Shaping a minibinder against a nuclease

Our target was a nuclease, or possibly one domain of it. The site combined a hydrophobic patch, spread over strands and a helix, with a more polar rim.

The target sequence: MLENKFKQGLTKELKERFPGCVVVHLDPNEVQGHPDLLVLYGSTWAALEGKRSANAPYRPNQDYYVRQMNEMSFAAFIYPENKEEVLNAMERSFQARGTARLSGRK

The starting binder, 68 residues long: QEFNAYQEAMLFILLMKAEQKDKDPEDRERWRRAMQALKDGDVDTFRRLVRELARRNPEYAEIVELAQ

The two are predicted to dock like this:
């Protein structure tokens, strides 16, 4: 399936860009309505909801969940068309949060 | 600090799911307050609310265990 192939390639790229990160593939049988991927990088995290394309339909509450998680850390919908933009924003988020944790919680 | 990155992220996900599934308006508000407490780093309030919610509904035991 196209979406699964996208997610496999994304996992490789995440590990290359964020050395030492842990990519957690959330199991729908354990946690329903969650984002697809949870990326752990040091003391920070990002949540990614994968879509096949920019045109893929949103489920009723996905936009709310992504907005709420983004208020706490970093979260985004990710698909082939916006992948580079999202990964760049995620890198900036990790750098900002990593700096804050090194100098204390601010 | 009190929670590592995995715990923090998973707790927030589980709180959002519980809030969406719970039909009791007062409990839904307690879930929202728990989410806000976690965002604010108010761990004492967060744990109190989650334990109260789980006491009434054993299905939320996983959230209590992760919140310890």
């Amino acid at each position: 399936m196209l979406e699964n192939k996208f997610k496999q390639g994304l996992t490789k790229e995440l590990k290359e860009r964020f050395p030492g990160c842990v990519v957690v593939h959330l199991d729908p049988n354990e946690v329903q309505g969650h984002p697809d991927l949870l990326v752990l990088y040091g003391s920070t995290w990002a949540a990614l909801e994968g879509k096949r394309s920019a045109n893929a339909p949103y489920r009723p509450n996905q936009d709310y969940y992504v907005r709420q998680m983004n208020e706490m850390s970093f979260a985004a919908f990710i698909y082939p068309e916006n992948k580079e933009e999202v990964l760049n924003a995620m890198e900036r988020s990790f750098q900002a949060r990593g700096t804050a944790r090194l100098s204390g919680r601010k | 600090q009190e929670f590592n990155a995995y715990q923090e992220a998973m707790l927030f996900i589980l709180l959002m799911k519980a809030e969406q599934k719970d039909k009791d308006p007062e409990d839904r508000e307690r879930w929202r307050r728990a989410m806000q407490a976690l965002k604010d780093g108010d761990v004492d309030t967060f744990r109190r609310l989650v334990r109260e919610l789980a006491r009434r509904n054993p299905e939320y035991a996983e959230i209590v265990e992760l919140a310890q």

All structures and binding effects here were predicted by a model, and none was measured.

The binder's first helix lay across target L38, L40, W45, Y65 and M69, while its second reached target Q68, E71 and M72. Each round changed several binder residues in the parent sequence, meaning the best design so far.

Round one made Y6→D, E8→K, F12→K and Q20→N, and the predicted effect on affinity was severely detrimental. These first-helix residues had touched the target at L40, N61, Y65, Q68, M69 and M72. The variant could not be placed reliably, but exchanging two aromatic rings for charges probably suited that largely greasy surface poorly.

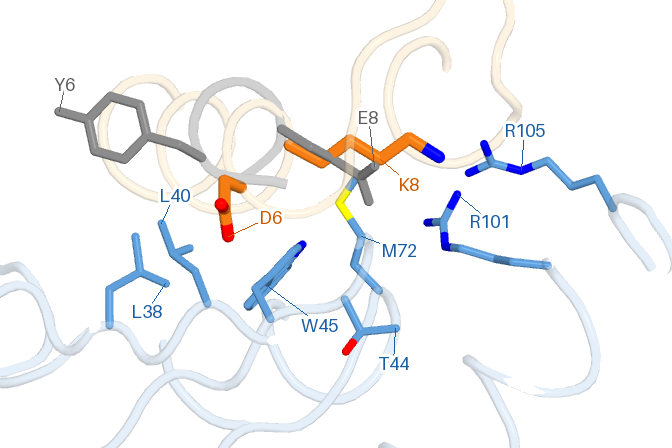
Y6→D and E8→K on the parent's pose near target L40 and M72, with old side chains gray, new ones orange and target residues blue. The close-ups each come from a single predicted structure, whose polar contacts are dashed; only those that persist from model to model count as bonds in the text.

As for Y6→I, M10→W and L38→F in round two, the binder was predicted to hold more loosely. Its positions 6 and 38 kept their partners, target L40 and M72. However, methionine 10 had rested against target L26 and L38, whereas tryptophan only grazed L26, suggesting that the rigid ring fitted less well.

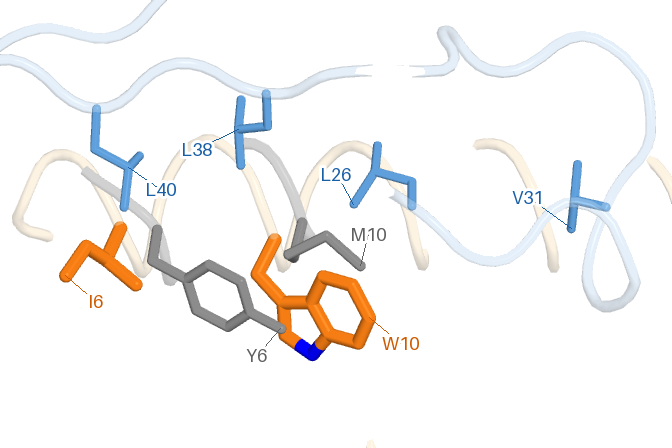
M10→W and Y6→I beside target L26, L38 and L40.

Round three's variant, M35→Q with A61→Q, had a higher estimated affinity and became the parent sequence. Neither position, in the second and fourth helices respectively, had held a steady target contact, and afterward binder Q35 merely brushed target Y64. The contacts did not explain the gain.

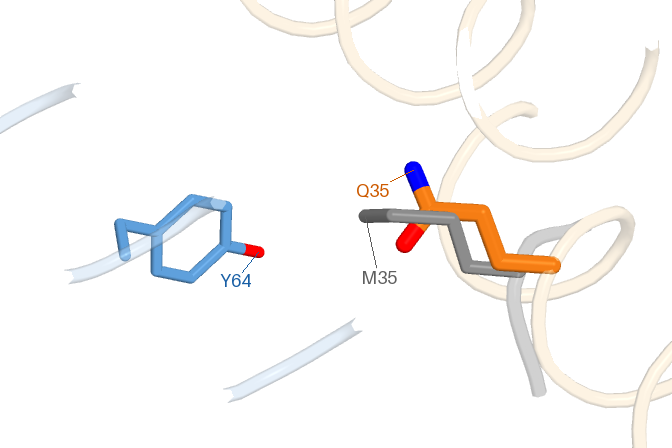
M35→Q beside target Y64.

What A5→R and L38→N did in round four was sharply reduce predicted binding. Binder A5 had nestled against target S43, T44 and W45, and binder L38 against target M72. No dependable pose emerged, though arginine may have crowded the first spot while asparagine offered too little hydrophobic surface at the second.

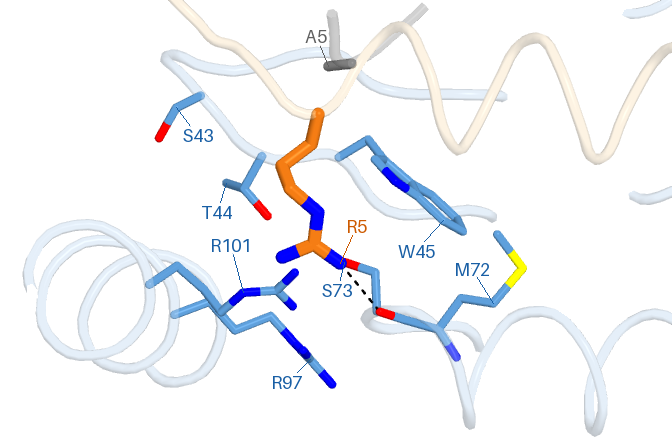
A5→R beside target S43, T44 and W45.

With E8→F, I13→L, K17→R and Q20→Y in round five, binding was expected to be much poorer. The original residues had touched target M72, M69 and V31 and hydrogen-bonded to target Y65, respectively. Added bulk may have unseated the first helix, but the variant's placement was too uncertain to tell.

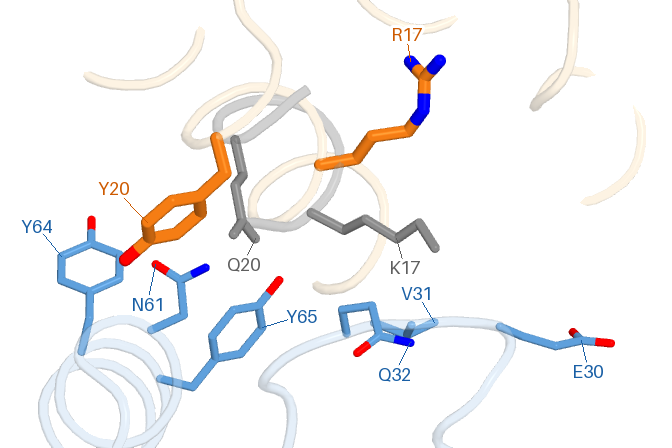
Q20→Y and K17→R on the parent's pose near target V31 and Y65.

Round six brought K17→D, K21→Y, K23→P and R33→Q. The predicted effect was beneficial, and all four were kept. Lysine 17 had leaned on target V31; the shorter aspartate met target Q32 and formed hydrogen bonds with target Y65, one involving backbone, while binder Q20 lost its bond to that tyrosine. The other three made no steady contact, so aspartate was the plausible, though unproven, contributor.

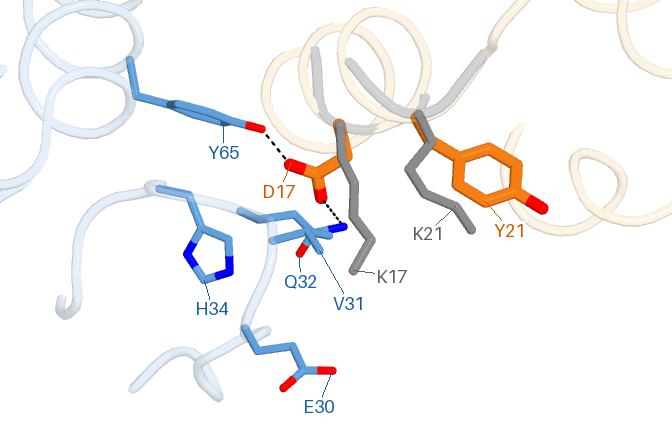
K17→D and K21→Y near target V31, Q32 and Y65.

Turning to Q1→N, A5→L, E8→Q and M10→A, round seven gave a far looser modelled hold and no trustworthy pose. Binder Q1 had only skimmed the target and M10 had touched target L26, while E8 had a hydrogen bond to target W45 and a salt bridge to target R101. Neutral glutamine cannot form that bridge, and leucine may have overfilled position 5.

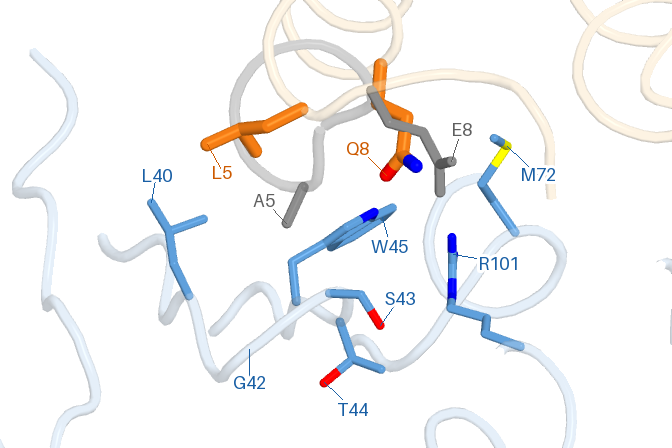
A5→L and E8→Q on the parent's pose near target S43, W45 and R101.

In round eight, the I13→M, W31→G and E59→D variant's affinity was estimated above the parent's, and it was carried forward. Of these positions, only 13 touched the target. Methionine kept isoleucine's contacts with target H34 and M69 and added L26, perhaps through its longer, unbranched reach. Elsewhere, binder Q20 gained packing against target Y64 and binder Y21 a hydrogen bond to target N61, while binder K39 lost one to target Q68.

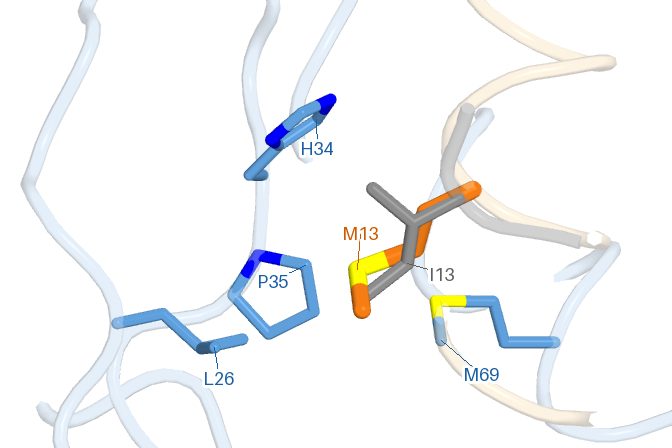
I13→M among target L26, H34 and M69.

Round nine's Y6→K, M10→K, M13→V and E19→R cut computed binding drastically, leaving the pose unresolved. The first three positions had faced hydrophobic target residues, including L26, L38, L40 and M69, and binder E19 had hydrogen-bonded to target Y64. Burying lysines there would presumably be costly, and valine lacks methionine's reach.

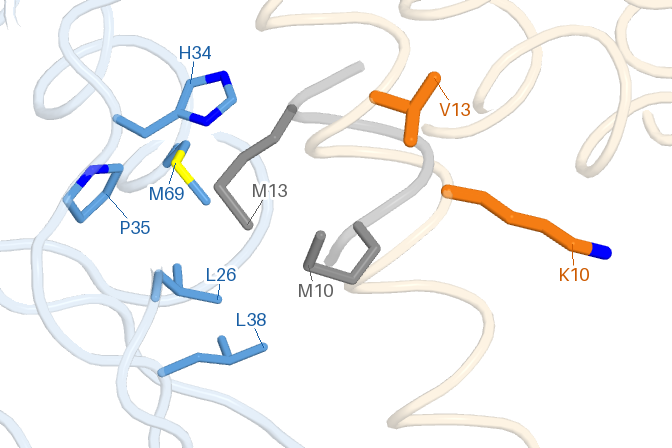
M13→V and M10→K on the parent's pose near target L26, L38 and M69.

Given Y21→F and L38→E in round ten, much poorer binding was expected. Binder Y21 had lain against target V31 and Q32 while hydrogen-bonding to N61, and binder L38 had covered target M72. With no reliable pose, either the missing hydroxyl or the new charge beside methionine could have been responsible.

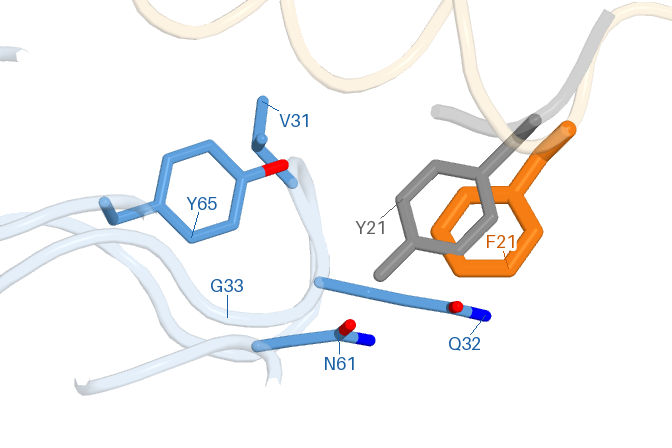
Y21→F near target V31, Q32 and N61.

Round eleven combined F12→L, D17→E, Y21→R and G31→S, with a strongly detrimental predicted effect. Leucine kept target M69 and M72 but lost Q68. Glutamate touched target V31 instead of bonding to H34 and Y65, and neither arginine nor serine engaged the target. Binder E19 also lost its packing against target Y64, suggesting that this end of the helix had loosened.

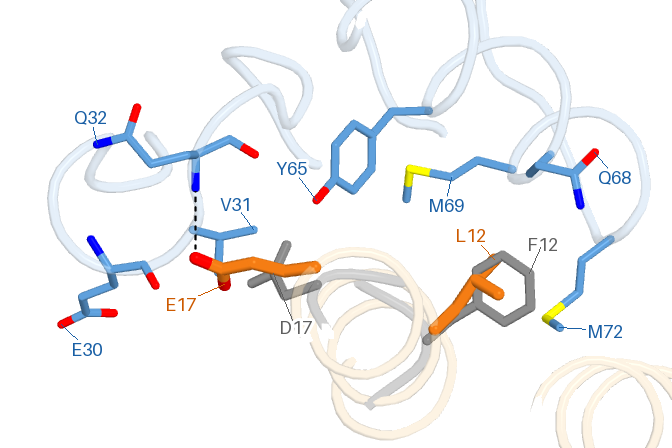
D17→E and F12→L near target V31, Y65, M69 and M72.

As for round twelve's A5→I and Y21→H, the modelled grip was far weaker. Isoleucine gained target L40 but lost W45, and histidine only grazed target Q32. Binder E19 and L38 also lost their partners, target Y64 and M72, as though the whole binder had shifted.

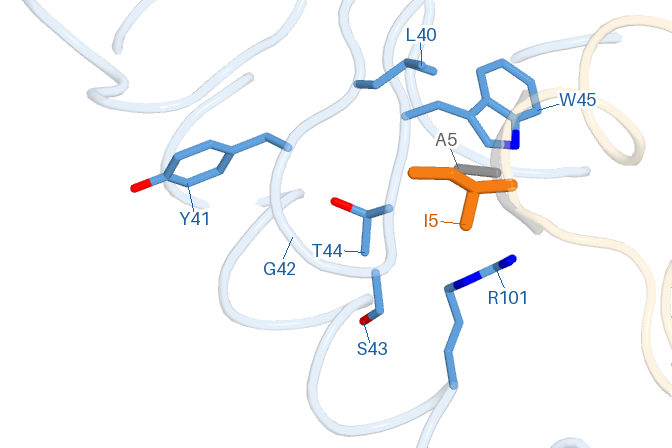
A5→I near target L40, S43, T44 and W45.

For F12→E with E19→D, round thirteen, estimated affinity fell far below the parent's. Aspartate 19 still hydrogen-bonded to target Y64 but no longer packed against it. Glutamate 12 retained target M72 while losing Q68 and M69; a carboxylate was probably a poor substitute for a ring spanning two methionines.

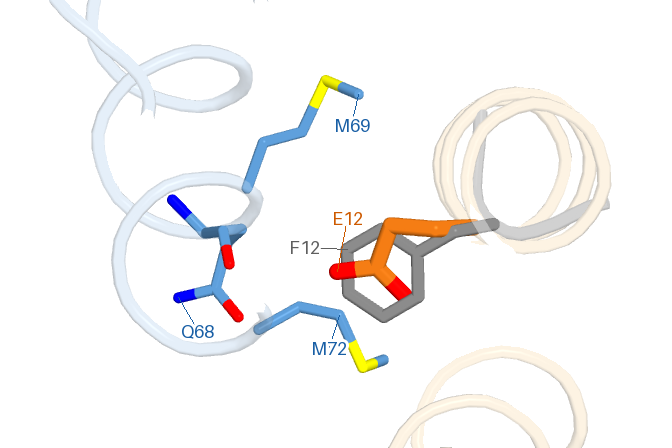
F12→E beside target Q68, M69 and M72.

What E8→G, M16→N and L38→W did in round fourteen was greatly reduce predicted binding, with no credible pose. Glycine removed the side chain bridging to target R101 and may have destabilized the helix. Asparagine offered less hydrophobic surface to target Y64, Y65 and Q68, and tryptophan was possibly too bulky beside target M72.

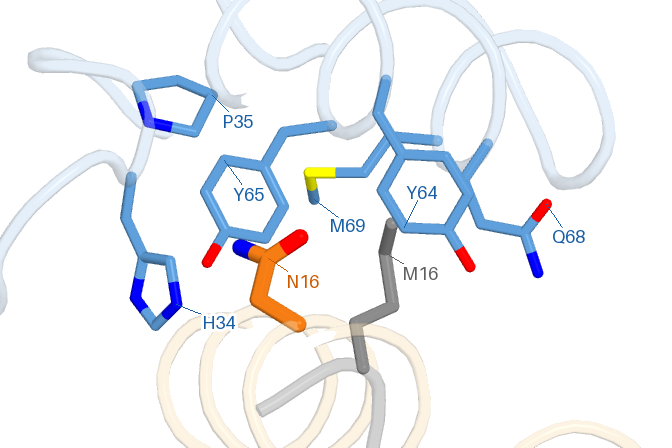
M16→N near target Y64, Y65 and Q68.

With M13→I, D17→E, Y21→R and Q61→R in round fifteen, binding was expected to be poorer. Isoleucine traded target L26 for P35. Glutamate hydrogen-bonded to target H34 and the Q32 backbone but lost Y65, and neither arginine made steady contact. Binder M16 and E19 both let go of target Y64.

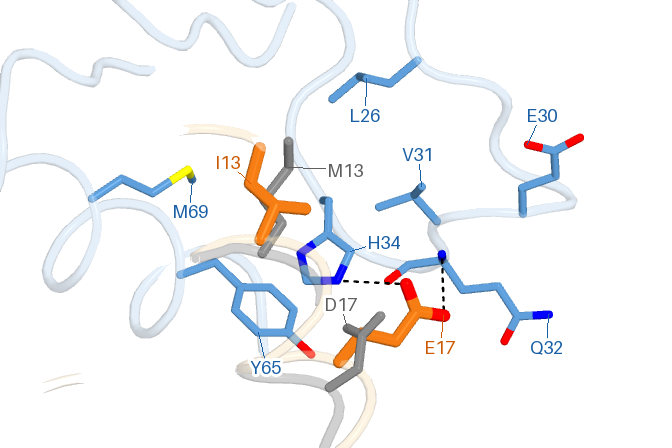
D17→E and M13→I near target L26, Q32, H34 and Y65.

Round sixteen paired M13→I, D17→E and Y21→R with R32→K, and the predicted effect was again detrimental. Binder position 32 stayed out of contact. Once more, isoleucine lost target L26, glutamate lost target Y65, and arginine lost all of tyrosine's partners. Two similar results with different noncontacting replacements implicated the shared trio, without singling out a member.

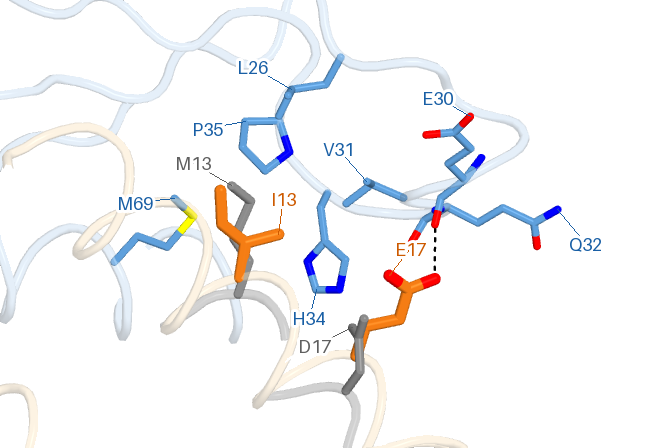
M13→I and D17→E near target Q32, H34, P35 and M69.

Moving to M16→V, Q20→W and Y21→F, round seventeen's binder was predicted to hold far more loosely. Valine kept methionine's partners, tryptophan exchanged target Y65 for N61, and phenylalanine made no lasting contact. Distant binder A5 slipped from target T44 and W45, hinting that the helix sat differently.

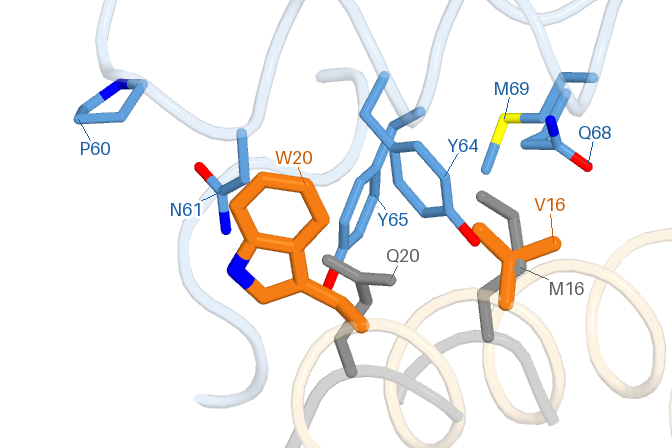
M16→V and Q20→W near target N61, Y64 and Y65.

Round eighteen's variant, E8→Q, D17→L and Q20→F, had a much lower estimated affinity. Glutamine kept target M72 but lost W45 and R101, while leucine touched only target V31, giving up the bonds to H34 and Y65. Phenylalanine's packing against target N61 and Y65 apparently could not compensate.

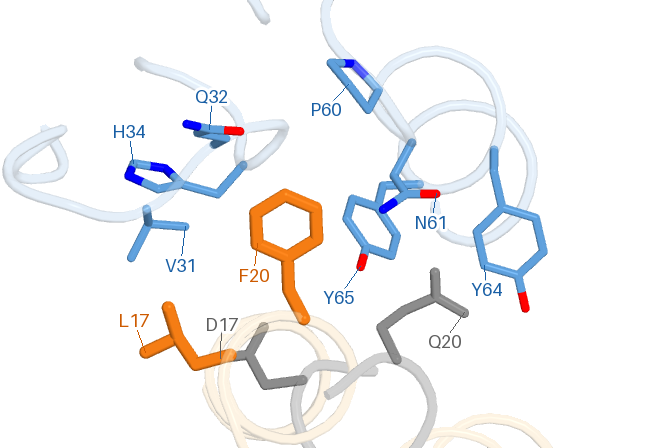
D17→L and Q20→F near target V31, H34, N61 and Y65.

In round nineteen, M13→H and K39→H steeply reduced computed binding. Methionine had spanned target L26, H34 and M69, and lysine had formed a salt bridge with target E71. The new arrangement was uncertain, but histidine, polar and usually neutral, probably served neither role.

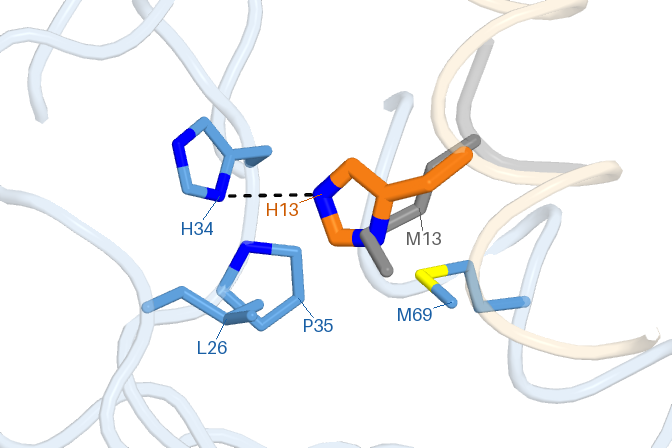
M13→H among target L26, H34 and M69.

The best design therefore came from round eight, with far better predicted binding than the start and a confidently modelled interface. It carried I13→M, K17→D, K21→Y, K23→P, W31→G, R33→Q, M35→Q, E59→D and A61→Q.

Its sequence: QEFNAYQEAMLFMLLMDAEQYDPDPEDRERGRQAQQALKDGDVDTFRRLVRELARRNPDYQEIVELAQ

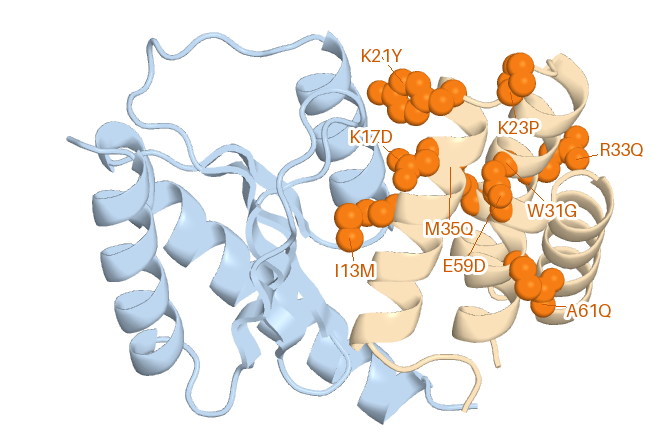
The final complex, with the target pale blue, the binder pale orange and side chains changed from the start as orange spheres.

So what did this target want? Replacements always came in groups, so each preference is an inference. The predictions favored a first helix with small alanines at 5 and 9 against target W45, although position 9 was never varied. They favored hydrophobic side chains at binder Y6, F12, M13 and M16, covering the target's leucines, methionines and tyrosines, with second-helix L38 against target M72.

Around that core, they favored binder E8 and K39 opposite target R101 and E71, a short aspartate at 17 bonding to target H34 and Y65, binder E19 and Q20 against target Y64, and tyrosine at 21 reaching target N61. They disfavored designs that enlarged position 5, put charges in the hydrophobic core, removed the acid at 8, placed an aromatic ring at 20, or gave up the binder's D17 or Y21.